Fitting a nanobody to the glucose-specific IIA component of Breznakia

The site on this target, the PTS system glucose-specific IIA component from Breznakia, poses a problem of mixed chemistry. Greasy and polar side chains lie next to one another across helices, strands and loops, so a binder has to shield the former from water without stranding the latter. The binder here is a nanobody of 126 residues. Every structure and binding effect described is a computer prediction, and none is measured.

The target sequence is: MLFKRSQKNEIYAPVDGIYVKQELINDPTYATTIMGVGCGVRPANNIVKSPVDGEIMMVFPTGHAVGLKRKDGVEILIHIGIDTVNLQGKGFTTLVKQGDKVNVGAELVRFDQEIIKQNDLDPTVIVIFTNTNGHEITLHNESESITTRDVIADVK

The starting nanobody is: QVQLVESGGGLVQAGGSLRLSCAASGRSISGDSVGWFRQAPGKEREIVGAIYGSGGSTYYADSVRGRVTISRDYAQNTVYLQMNSLKPEDTAVYYCAAVRLIIDYDTYYFQPKIYWGQGTQVTVSS

Predicted structure:
């Protein structure tokens, strides 16, 4: 690999807020690692940004979840809140579509966490590595307070 | 919907091996993440490991470090848990579970749900 540039291996936080360890996510579907390793962020603002350079593989019609794929084949699900599919799109505005190429920090979804809370739902933004494609994912959790400029994981 | 049936449990001496099977019916689970969990008497259910999607990446809990392997047989719609070097502490009811990760726009009314098997008893004697 003498003359090949290294692939960028940092995964950024998808939203500003408070880091949530995976086991503390209040939904066993995401907390138990059965869907993949991951973490959460209790959001401090209302815009989800891309944690990676990659392609939008899926945007749920309700806007509450987005799937991304990196060039190296690593796949990431971002799920905004818990049980928020039940809002049927209320409070979500998607800013991207399937097939879009995005860089780290690209705005993906604008959401209204007050609507989420008013419906007695948890607004935690969940990040799951749904396909590691043979790569090792190392989670970082050194800071409780994070921004979208902070690294939350490395792909090796 | 999917039905999961575990088999292969039983009594085994410490140091021995067992292979558990999780056979699925009702639909293919080739695209699902499938996990193995266990619950010992008086303890909470804990993950043993998982095999993810059609890509085949695996995860294993530290408590079974180096002693278990999860594999998938696509033709038989079955996921296996190979357990080696068994210890009395591995005695538990073992459950498999499946969750469908991502489905198309027509299924946005279906949230990811964990579907559980009924469990199979593994007893490791000294």

Residues are numbered sequentially along each chain, not by an antibody scheme. At the start, much of the nanobody gathers around the target loop from Thr32 to Val37, using framework residues Phe37 and Ile47, Tyr52 and Tyr59 of CDR2, and Val99, Leu101 and Pro112 of CDR3. Each round edits the current lead, initially the starting design, and its edits are carried forward only if the variant takes over.

Round 1 puts isoleucine in place of Ala50 in CDR2 and methionine in place of Ala97 in CDR3. Predicted affinity falls sharply. Both alanines only graze target Ile34, and the variant has no reliable bound structure. The larger side chains may crowd the space that Ile34 occupies, though either edit could be responsible.

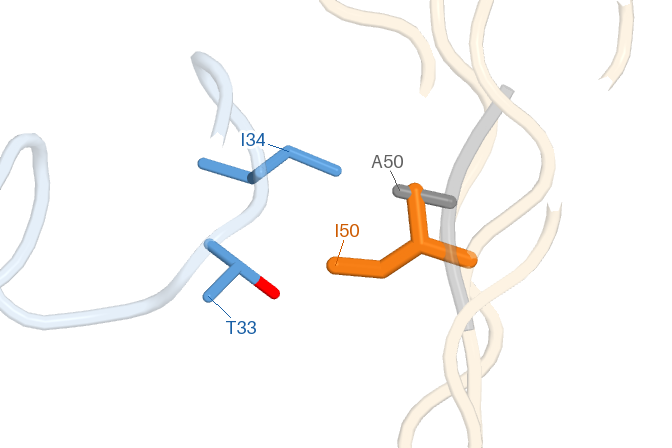
Isoleucine in place of Ala50 is shown near target Thr33 and Ile34, with the old side chain gray, the new one orange and target residues blue. Each close-up shows one of several predicted models, with close polar atoms joined by dashes; the description keeps to bonds found in a majority of the models.

Round 2 tries glutamate in place of Arg100 and leucine in place of Ile114, both in CDR3. Predicted binding is essentially unchanged. Position 100 has no lasting contact with the target in either form. Leu114 trades the isoleucine's packing against target Pro28 and Thr29 for Ile34, while binder Leu101 loses target Met35. The gains and losses may cancel, and the starting design stays.

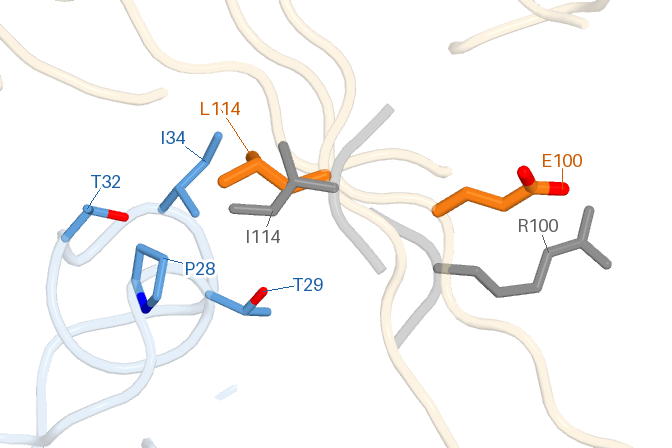
Leucine in place of Ile114 and glutamate in place of Arg100 appear with target Pro28, Thr29, Thr32 and Ile34.

In round 3, isoleucine goes in place of Ser33 in CDR1 and lysine in place of Gln111 in CDR3. The variant ranks far worse. Ser33 lightly brushes target Ile34 and Gln111 rests against target Val85, but the edited nanobody cannot be placed with confidence. Bulk near Ile34 and a positive charge near Val85 are both possible causes.

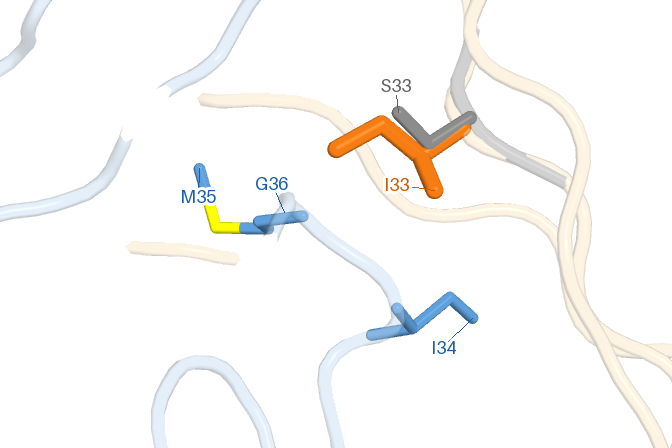
Isoleucine in place of Ser33 is laid onto the earlier design's pose beside target Ile34, Met35 and Gly36.

Round 4 combines isoleucine in place of Gly35 in CDR1 with phenylalanine in place of Tyr108 in CDR3. The predicted effect is strongly negative. In the current lead, Gly35 just reaches target Ile34, and Tyr108 lies against target Pro61 and Thr62. No trustworthy complex emerges for the variant. Phenylalanine removes only a hydroxyl, whereas isoleucine adds a whole branched side chain, so crowding near Ile34 is a plausible but unproven explanation.

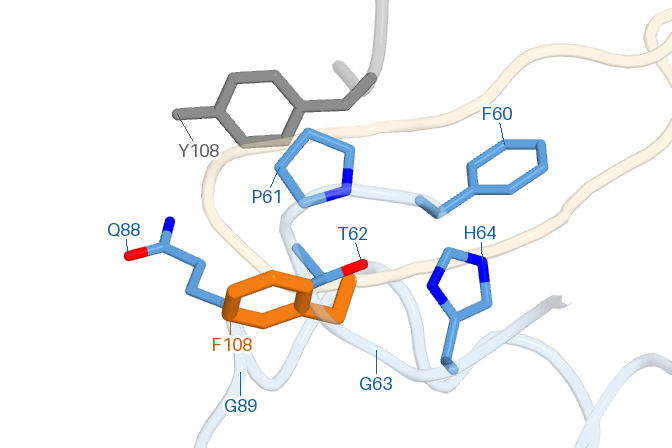
Phenylalanine in place of Tyr108 is overlaid on the earlier design's pose among target residues including Pro61, Thr62, His64 and Gln88.

Round 5 makes a single edit, arginine in place of Tyr108, and the design ranks about the same. The tyrosine's packing against target Pro61 and Thr62 disappears, and arginine finds no stable partner. This suggests that the aromatic contact contributes little. The edit is not kept.

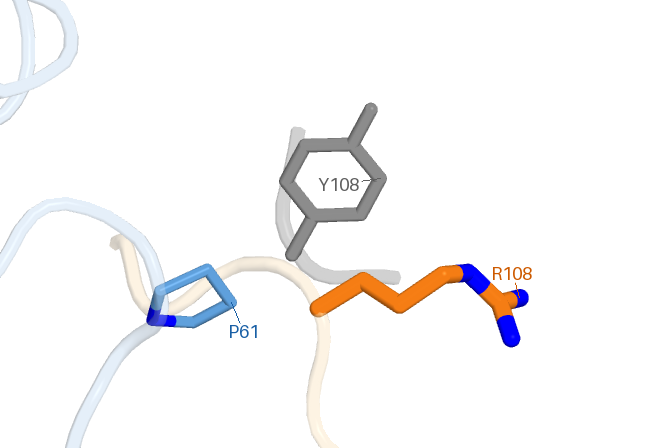
Arginine in place of Tyr108 is shown with target Pro61, the old binder laid onto the new pose.

Round 6 pairs glycine in place of Ser33 with arginine in place of Tyr108. Predicted binding is improved. Gly33, like the serine, only skims target Ile34, while Arg108 leans on target Pro61 without the tyrosine's contact to Thr62. Since arginine alone is neutral, the gain points to the glycine, at least in arginine's company. Removing the serine side chain may let the surfaces settle together, but the contacts do not show why it helps. Both edits enter the current lead.

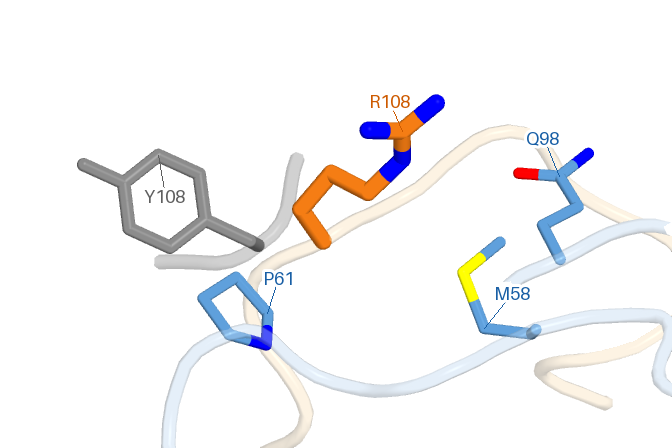
Arginine in place of Tyr108 appears with target Met58, Pro61 and Gln98, the old binder superimposed on the new pose.

Round 7 puts tyrosine in place of Leu101 and leucine in place of Phe110, both in CDR3. The result is far inferior by the score. Beforehand, Leu101 contacts target Met35, and the ring of Phe110 sits against target Phe60, Leu77 and His79. Afterwards, the binding geometry is uncertain. Enlarging one side chain while shrinking the other may spoil the fit to this largely nonpolar surface, but their effects cannot be separated.

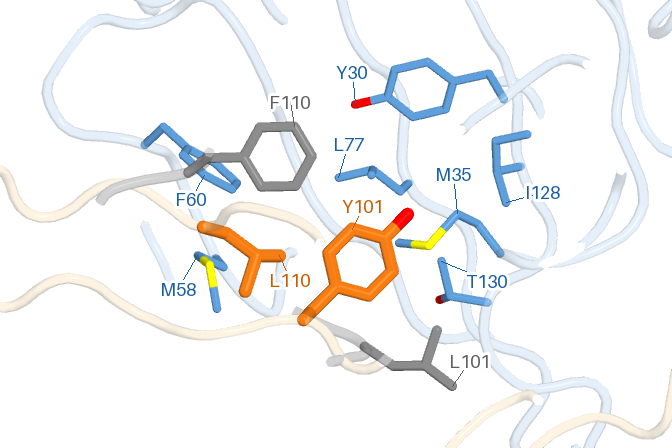
Leucine in place of Phe110 and tyrosine in place of Leu101 are drawn with target residues including Met35, Met58, Phe60 and Leu77.

Round 8 tests glutamate in place of Gln111. Predicted affinity rises substantially. Where glutamine simply rests on target Val85, glutamate keeps that contact, packs against target His64 and His79, and hydrogen bonds to both histidines and to target Tyr30. The two side chains are nearly the same size, so the likely advantage is the carboxylate, a strong acceptor for histidine and tyrosine donors.

The nanobody also shifts on the target. Its Leu101 moves from target Met35 to Met58 and Phe60, its Tyr105 gains target Pro61, and its Phe110 leaves target Leu77 and His79. Glu111 joins Gly33 and Arg108 in the current lead.

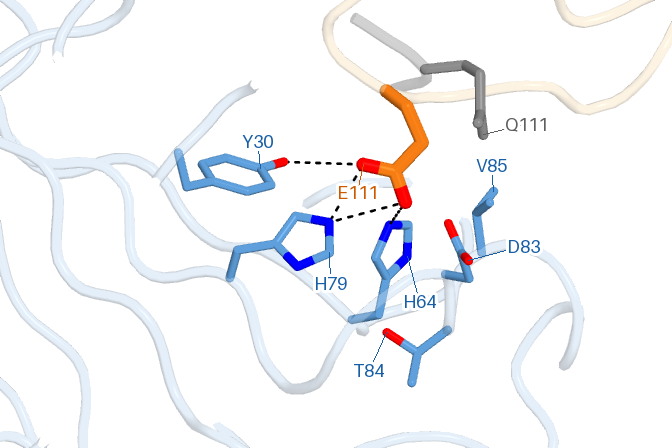
Glutamate in place of Gln111 is shown among target Tyr30, His64, His79, Asp83, Thr84 and Val85.

With valine in place of Ser57 in CDR2, round 9 ranks worse. The serine hydrogen bonds to target Thr132, whereas valine has no hydroxyl and scarcely meets that residue. The binder repositions, bringing its Ile102 onto target Met58, Phe60 and Leu77, while its Tyr59 loses target Thr33 and Val37 and its Leu101 loses Met58. The new packing apparently does not repay these losses, so Ser57 stays.

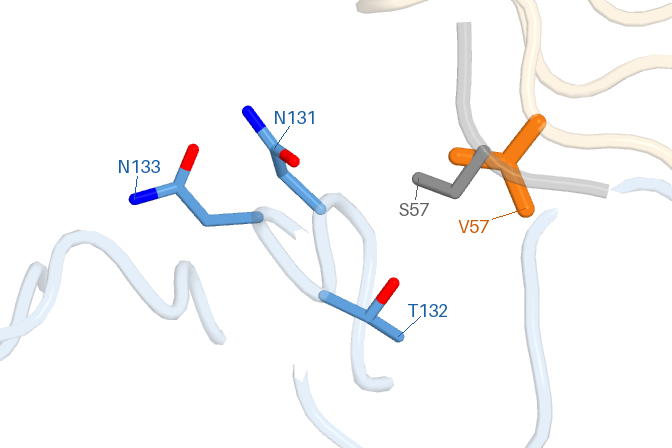
Valine in place of Ser57 appears beside target Asn131, Thr132 and Asn133.

Round 10 introduces alanine in place of Ser54 in CDR2 and valine in place of Ile114. Predicted binding is reduced. Alanine gives up the serine's hydrogen bond to target Asn131, while valine preserves the isoleucine's contact with target Thr29. Elsewhere, a backbone hydrogen bond between binder Arg108 and target Gln88 is lost. The missing polar contacts are a reasonable explanation, although neither edit is tested alone.

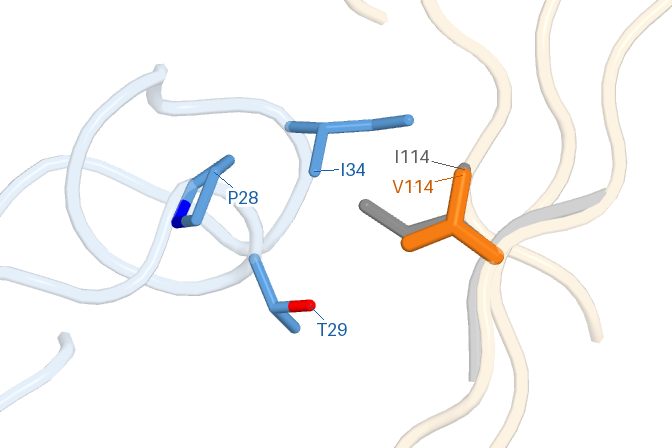
Valine in place of Ile114 is drawn with target Pro28, Thr29 and Ile34.

Round 11 sets glycine in place of Val99 and methionine in place of Leu101, and predicted affinity falls steeply. In the current lead, Val99 covers target Ile34 and Met35, and Leu101 covers target Met58 and Phe60. The variant has no dependable placement. Glycine removes a nonpolar side chain and methionine is more flexible than leucine, so either could loosen this stretch of CDR3.

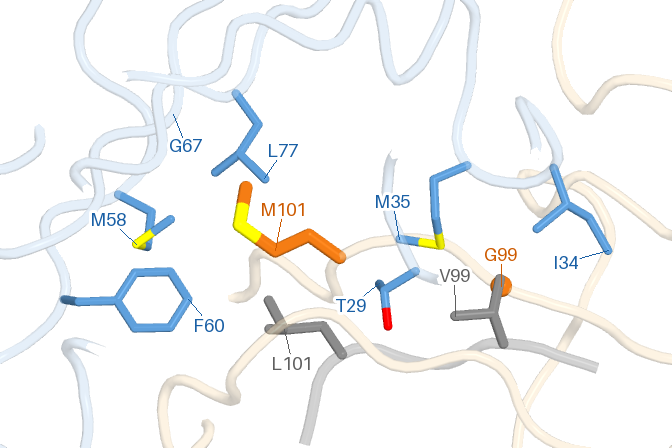
Methionine in place of Leu101 and glycine in place of Val99 appear with target residues including Ile34, Met35, Met58 and Phe60.

Round 12 edits CDR2, with asparagine in place of Tyr52 and leucine in place of Ser54. The predicted effect is negative. Tyr52 hydrogen bonds to the backbone of target Thr33 and lies over Met35 and Gly36, while the shorter asparagine holds no persistent contact. Leu54 loses the serine's hydrogen bond to target Asn131.

As the pose moves, binder Tyr109 gains target Pro61 and binder Ile114 gains a backbone hydrogen bond to target Thr29. However, binder Tyr59 leaves target Val37, and binder Leu101 leaves target Met58 and Phe60. Both edits remove interactions, so both may contribute.

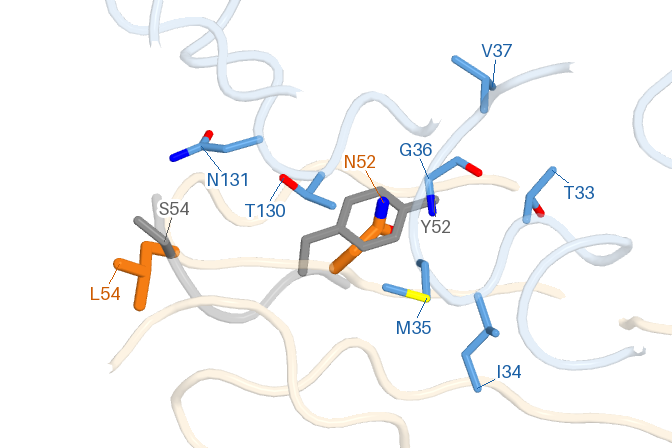
Asparagine in place of Tyr52 and leucine in place of Ser54 are shown with target Thr33 through Val37, Thr130 and Asn131.

Round 13 uses glycine in place of Arg108 and tryptophan in place of Glu111. This design ranks far worse. Arg108 hydrogen bonds to target Gln88 through both backbone and side chain, and Glu111 bonds to target Tyr30, His64 and His79. The variant yields no convincing complex. A bulky indole probably cannot stand in for the carboxylate, and glycine may add to the damage by making the loop more mobile.

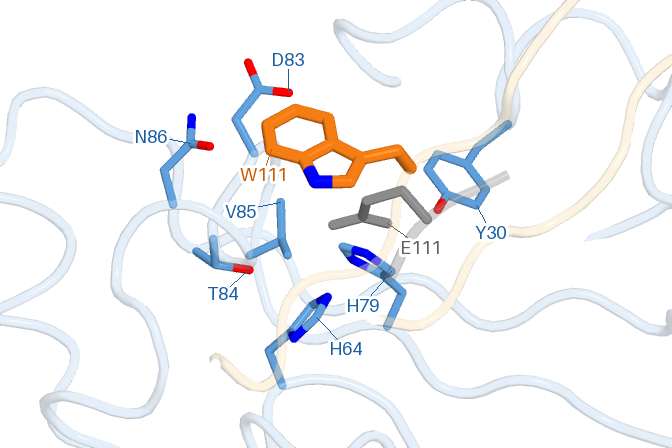
Tryptophan in place of Glu111 is laid onto the earlier design's pose among target residues including Tyr30, His64, His79 and Val85.

Round 14 tries threonine in place of Gly31 in CDR1, leaving predicted binding about unchanged. Neither residue engages the target consistently, as expected for a position outside the interface. The current lead keeps its glycine.

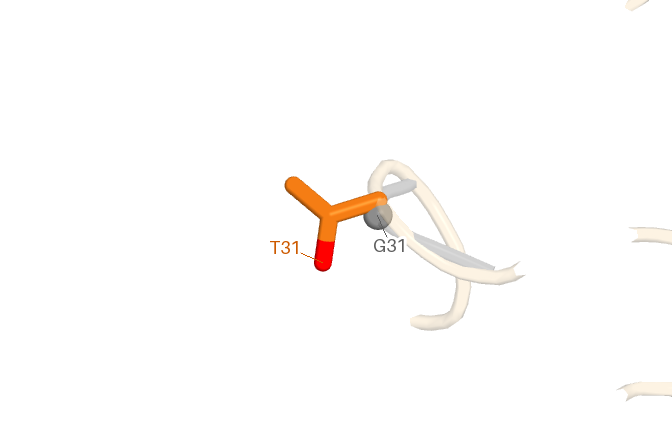
Threonine in place of Gly31 is shown with no target residue close enough to draw.

Round 15 applies glutamate in place of Arg100 and leucine in place of Ile114 to the current lead. The variant is superior by the score, and both edits are kept. Position 100 still has no regular partner on the target. Leu114 contacts target Pro28 and Ile34 where isoleucine contacts Thr29, while binder Tyr105 loses target Pro61 and binder Pro112 loses target Thr29.

The same pair is neutral in round 2, so its value appears to depend on the edits acquired since. Leucine may fit the shifted pose better, but the charge reversal at position 100 could also matter, and the contacts do not settle the question.

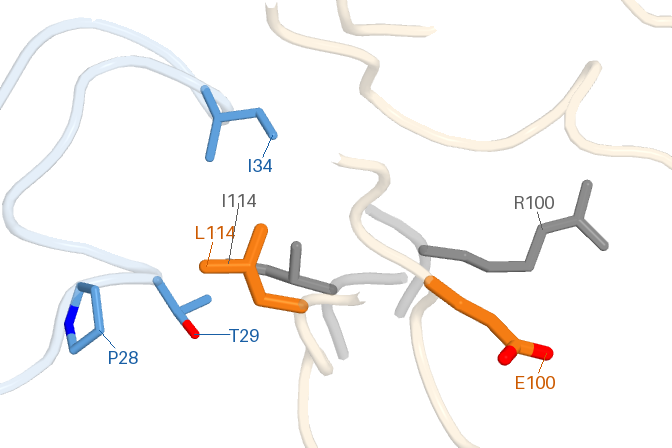
Leucine in place of Ile114 and glutamate in place of Arg100 are drawn with target Pro28, Thr29 and Ile34.

The best design overall is that of round 15, carrying Gly33, Glu100, Arg108, Glu111 and Leu114. It ranks far better than the start, and its interface is predicted with confidence.

Its sequence is: QVQLVESGGGLVQAGGSLRLSCAASGRSISGDGVGWFRQAPGKEREIVGAIYGSGGSTYYADSVRGRVTISRDYAQNTVYLQMNSLKPEDTAVYYCAAVELIIDYDTRYFEPKLYWGQGTQVTVSS

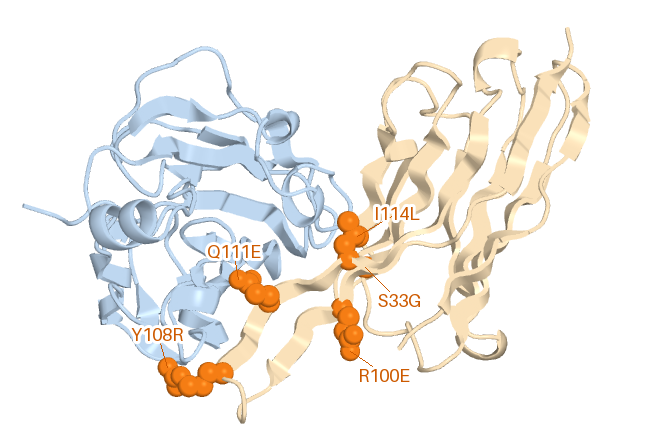
The whole final complex is shown with the target pale blue, the binder pale orange and the side chains that differ from the start as orange spheres.

The predictions favor a binder that offers a carboxylate to target His64 and His79, here from Glu111, and a nonpolar cradle to the loop around target Ile34 and Met35. Binder Phe37, Ile47, Ala50, Tyr52, Tyr59, Val99, Pro112 and Leu114 form that cradle, while Leu101 and Phe110 cover the patch around target Phe60. Small hydroxyl side chains at binder positions 54 and 57 suit target Asn131 and Thr132. Binder Thr107 and Arg108 hydrogen bond to target Gln88, though arginine alone brings no predicted gain to the starting design.

The predictions also favor small residues at binder positions 33, 35, 50 and 97, next to target Ile34. They argue against bulk there, against lysine or tryptophan at 111, against nonpolar replacements for Ser54 and Ser57, and against disturbing Tyr52, Val99, Leu101 or Phe110. Apart from the one for Ser57, these cautions rest on paired edits, so each is less certain than the predicted preference for glutamate at 111.